Interviewer: What is the target?

Designer: It is a DUF309 domain-containing protein from Maritimibacter, possibly just one domain of it.

Interviewer: The target sequence is: MTLPPHIPGQNARPPEGSIPTGVNEGKRLFAKGYFWEAHEAWEPVWMDLEEDSAERALVQGMIQIANARLKLVMGRAKAAARIAEIAERHLSDAGSLDGADWARREMESLMADVGKKGAV

The starting design, a 75-residue minibinder, is: SPEERRRLKRELLEELREEYFRKAEKLEEKAERELRRRGGEGAEEIFESFKEKKVELFMDYMEKSNEVVEAFRRL

Where does it sit?

Designer: Its two helices lie against a mostly helical site, where the target's W46, M47 and I63 offer nonpolar surface beside acidic E40 and E43. Loops add R13, E51 and D52. Every structure and binding effect here is a computed prediction, not a measurement. Each variant is compared with the template, the best design so far.

Interviewer: What does M59D do, in the binder's second helix?

Designer: M59 rests against the target's I83. The variant is a far poorer predicted binder, with no reliable pose. Aspartate probably loses the nonpolar contact and brings a charge that is costly to bury.

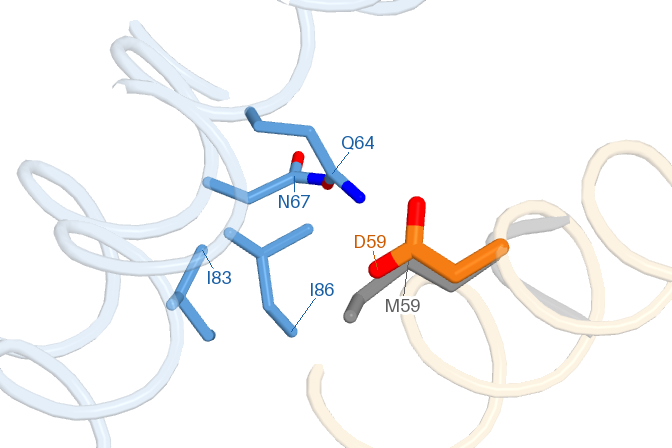
M59D in the template's pose near target N67 and I83, with the old side chain gray, the new one orange and target residues blue. Here and below, any dashes link polar atoms that lie close in one sampled model; the text goes by what most predictions agree on, which may be fewer bonds.

Interviewer: And F58K, next door?

Designer: F58 nestles among the target's H39, E43, W46, M47 and I63. Predicted affinity falls sharply, and the binder's placement becomes uncertain. Even with an acid nearby, lysine seems a poor replacement for a broad nonpolar ring.

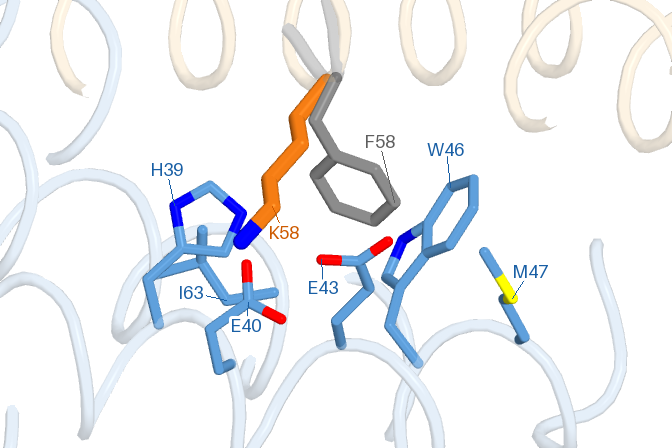
F58K in the template's pose, with target H39, E43, W46, M47 and I63.

Interviewer: What about K54H?

Designer: K54, also on the second helix, forms a salt bridge with the target's E40. The variant ranks worse and has no dependable pose. Histidine is shorter and mostly neutral, so it probably cannot sustain that pairing.

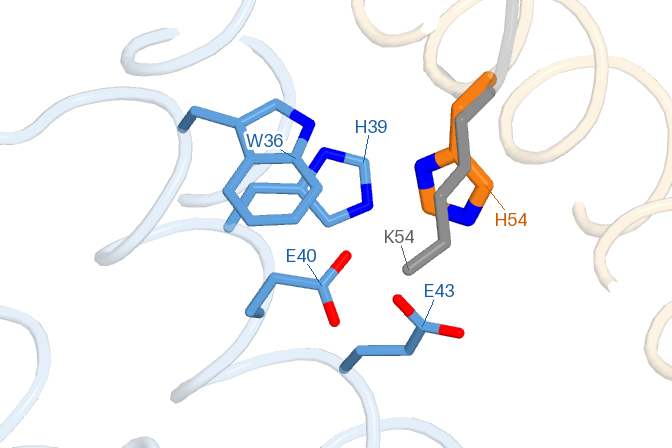
K54H in the template's pose, near target E40 and E43.

Interviewer: Further along, how does V69L fare?

Designer: V69 leans on the target's E51. Predicted binding is reduced. Leucine touches both E51 and D52, but the pose shifts, breaking salt bridges to the target's K71 and R76 and bringing binder R17 near the like-charged target R56. The extra bulk may push the helix out of position.

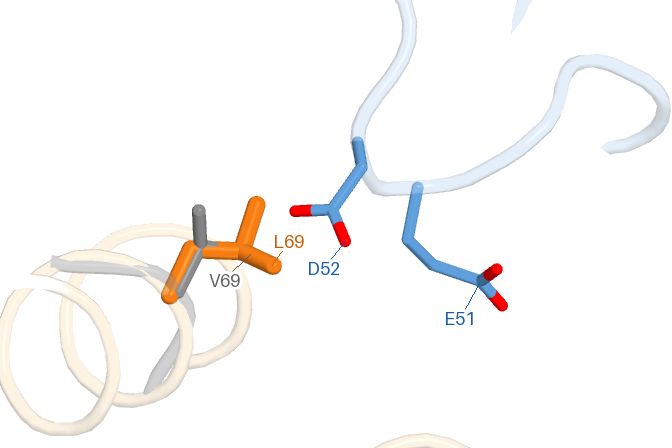
V69L in the variant's pose, with target E51 and D52.

Interviewer: What happens with Y61K?

Designer: The binder's Y61 lies against the target's W46 and M47. This substitution is predicted to be severely damaging, and no clear pose emerges. A slender, charged lysine presumably cannot cover those nonpolar side chains as a ring does.

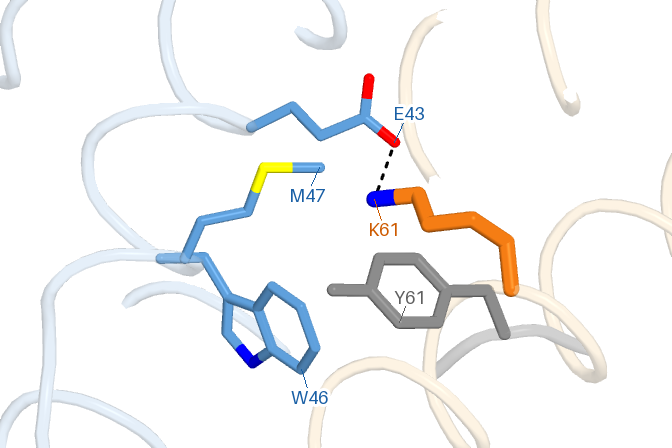
Y61K beside target E43, W46 and M47.

Interviewer: And E28D, on the first helix?

Designer: E28 pairs with the target's R13, although the like-charged E16 is close. The variant is a poorer predicted binder, without a trustworthy pose. Aspartate keeps the charge but may lack the reach, and it favors helices less.

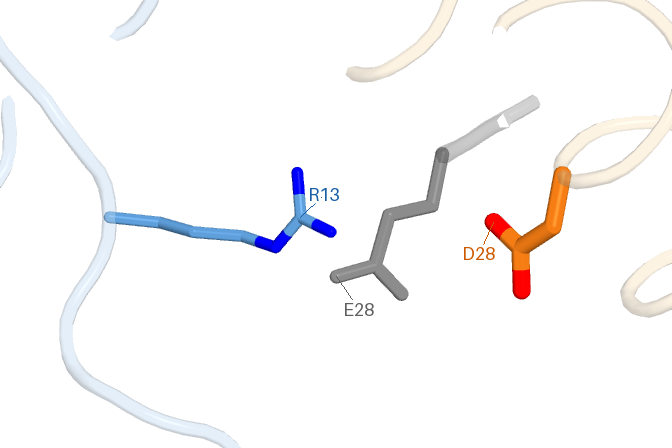
E28D with target R13.

Interviewer: How about R73K?

Designer: R73, near the end of the second helix, makes a salt bridge with the target's D52. Predicted affinity rises, and this becomes the template. Lysine only grazes D52, while binder R17 gains contact with target M47. The contacts offer no clear explanation for the gain.

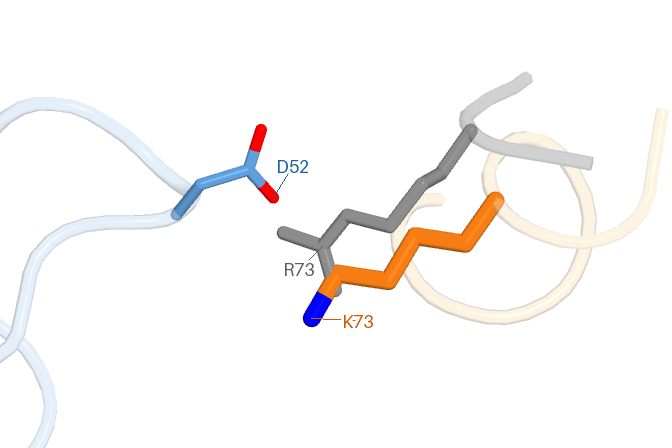
R73K with target D52.

Interviewer: What does M59D do in this template?

Designer: Here M59 touches the target's N67 as well as I83. The variant again ranks far worse, with its placement unresolved. That supports the inference that this position needs nonpolar packing.

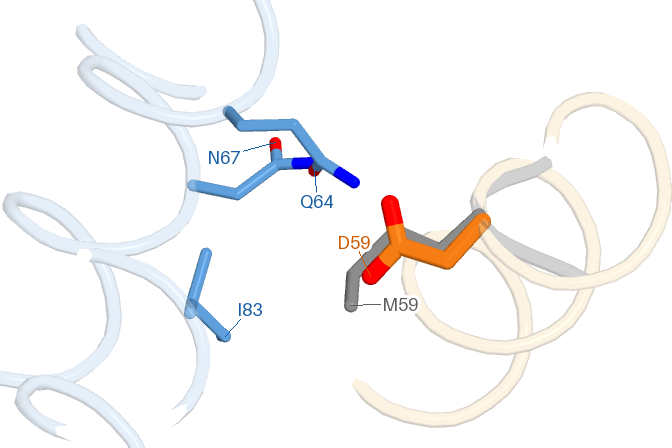
M59D in the template's pose, with target Q64, N67 and I83.

Interviewer: What about F47W?

Designer: In this template, F47 on the second helix makes no consistent target contact. The substitution is predicted to be advantageous and is carried forward. Tryptophan settles against the target's R13, though binder R17 loses its contact with target M47. The larger ring probably reaches the arginine more easily, a pairing that suits aromatic faces.

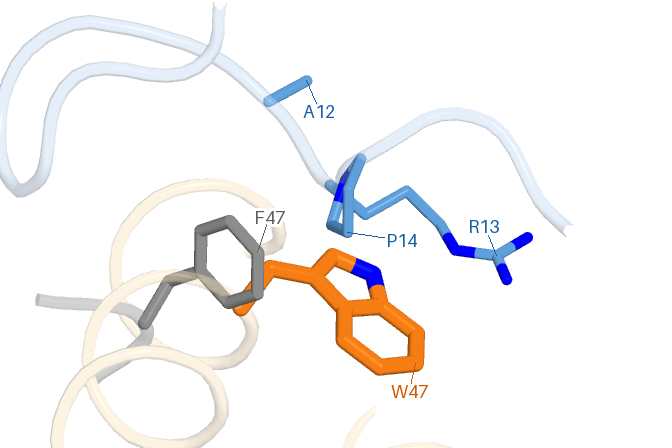
F47W beside target A12, R13 and P14.

Interviewer: And L13K, on the first helix?

Designer: The binder's L13 sits against the target's E51. Predicted binding is greatly reduced, with no reliable pose. Although lysine might seem a natural partner for glutamate, leucine's packing, on the target or within the binder, may matter more.

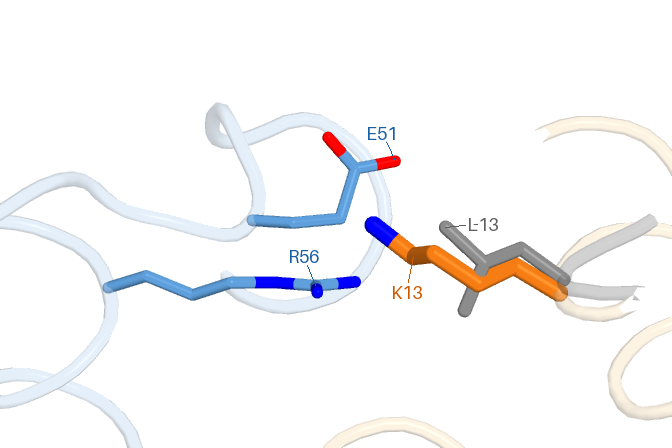
L13K in the template's pose, with target E51 and R56.

Interviewer: How does S65M turn out?

Designer: S65, on the second helix, tucks against the target's W46. Predicted affinity falls steeply, and the binder finds no convincing position. There is probably too little room for methionine.

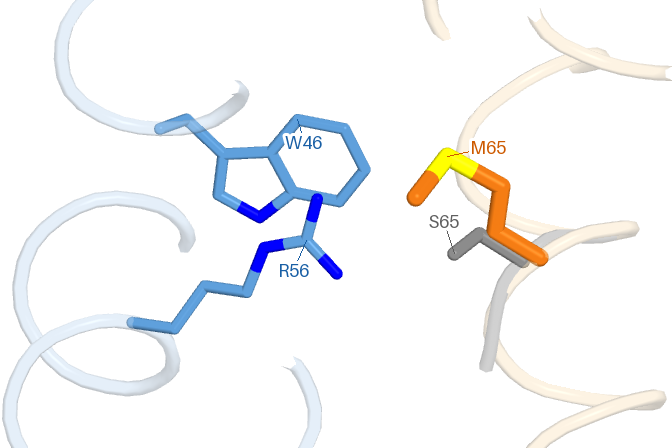
S65M in the template's pose, with target W46 and R56.

Interviewer: What does F58E do?

Designer: F58 still contacts the target's H39, E43, W46 and M47. The variant is a much poorer predicted binder. Glutamate hydrogen-bonds to H39 but loses M47 and sits close to the like-charged E43. The pose shifts, and binder K51 replaces K54 as the partner of target E40. With both charges faring badly at position 58, the missing ring is the likely common cause.

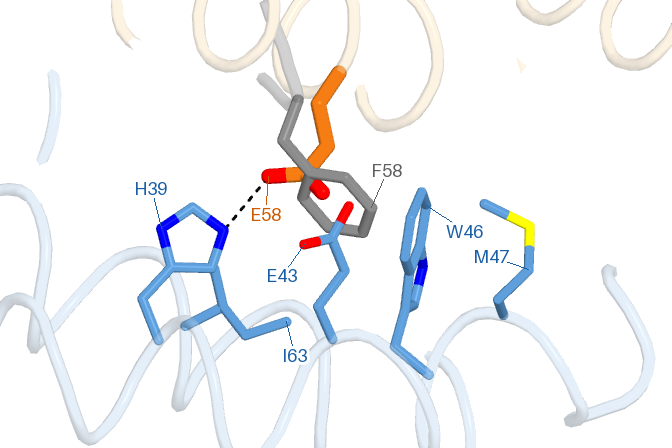
F58E among target H39, E43, W46, M47 and I63.

Interviewer: And K51S?

Designer: The binder's K51 lies along the target's W36, with a backbone hydrogen bond to it. The variant ranks worse. Serine keeps those links, hydrogen-bonds to target H6 and touches P8, but binder V55 loses contact with target N67. The new contacts may not make up for lysine's long chain against the tryptophan.

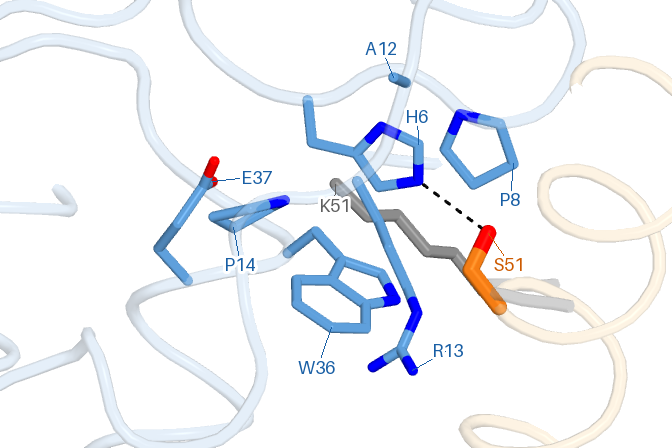
K51S near target H6, P8 and W36.

Interviewer: What about M62N?

Designer: M62, on the second helix, fits among the target's W46, Q60, I63 and Q64. The change is predicted to be highly damaging and leaves the pose uncertain. Short, polar asparagine probably fills this space poorly.

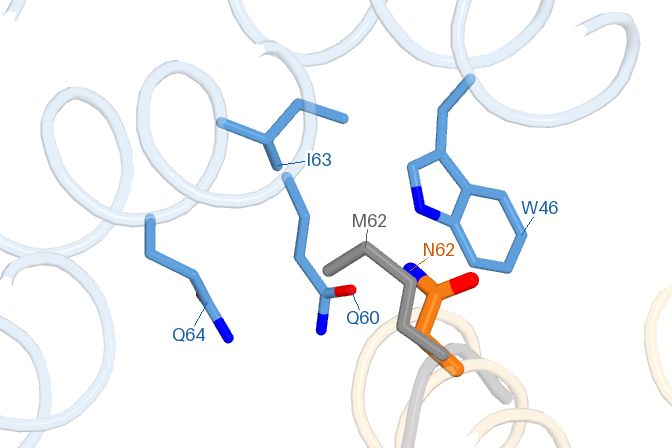
M62N in the template's pose, with target W46, Q60, I63 and Q64.

Interviewer: And M62I?

Designer: That replaces the same methionine, between the same neighbors, with another nonpolar residue. It too ranks far worse, with no dependable pose. Being nonpolar is apparently not enough, and both results suggest a need for methionine's length and flexibility.

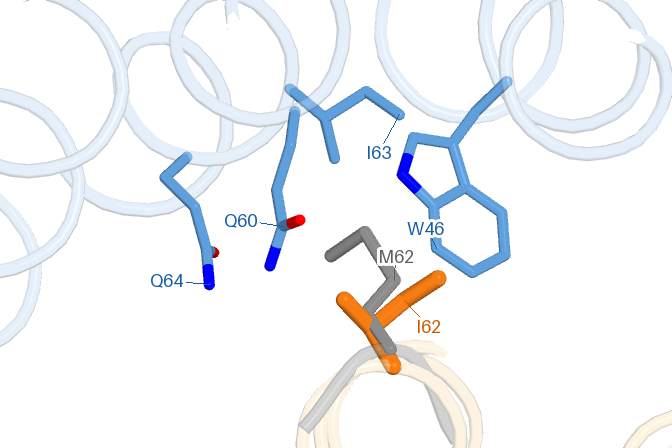
M62I in the template's pose, with target W46, Q60, I63 and Q64.

Interviewer: How does F21L fare?

Designer: F21, on the first helix, rests on the target's M47. The variant is a better predicted binder and becomes the template. Leucine keeps that contact, and binder R17 returns to M47. The smaller side chain may let the helix settle more comfortably there.

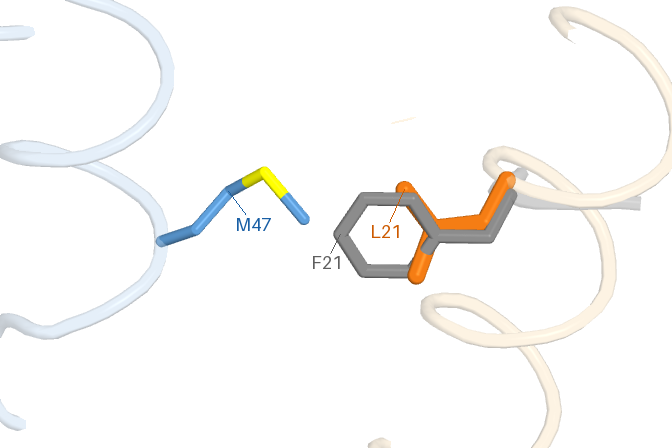
F21L with target M47.

Interviewer: What happens with E52D?

Designer: The binder's E52 touches the target's M74 and forms a salt bridge with R76. Predicted binding is essentially unchanged, so the template stays. Aspartate keeps both contacts and adds a bridge to target K71, while binder K9 meets target E51. Either acid seems adequate here.

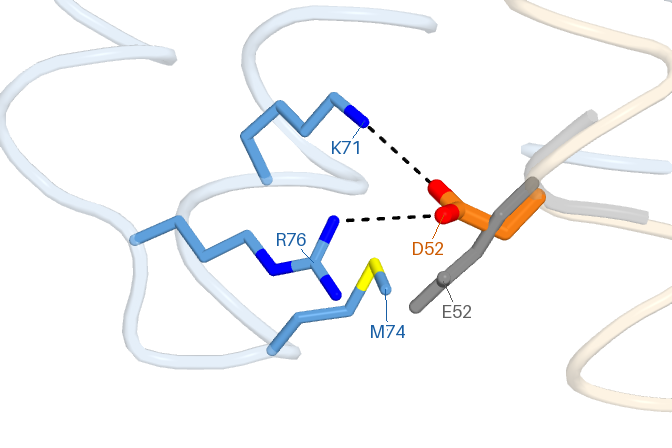
E52D with target K71, M74 and R76.

Interviewer: Which design is best overall?

Designer: The one combining R73K, F47W and F21L. It ranks far better than the start, and its interface is predicted with confidence. Its sequence is: SPEERRRLKRELLEELREEYLRKAEKLEEKAERELRRRGGEGAEEIWESFKEKKVELFMDYMEKSNEVVEAFKRL

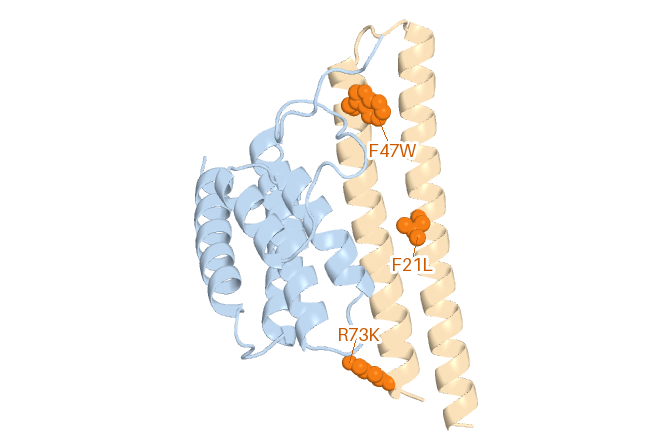
The final complex, with the target pale blue, the binder pale orange and side chains that differ from the start as orange spheres.

Interviewer: So what does this target want from a binder?

Designer: The predictions favor an interface carried by the second helix. That means aromatic rings at binder positions 58 and 61 against the target's W46 and M47, methionines at 59 and 62 reaching toward I83 and I63, and a small serine at 65 beside W46.

Around that core, they favor lysine at 54 for the target's E40 and E43, lysine at 51 along W36, tryptophan at 47 against R13, and either acid at 52 for R76. Lysine is preferred to arginine at 73, for unclear reasons. On the first helix, they favor leucines at 13 and 21, facing the target's E51 and M47, and glutamate over aspartate at 28.

They argue against charges at binder positions 13, 58, 59 and 61, shorter or branched replacements at 62, and extra bulk at 65 or 69. Added contacts alone do not guarantee better predicted binding.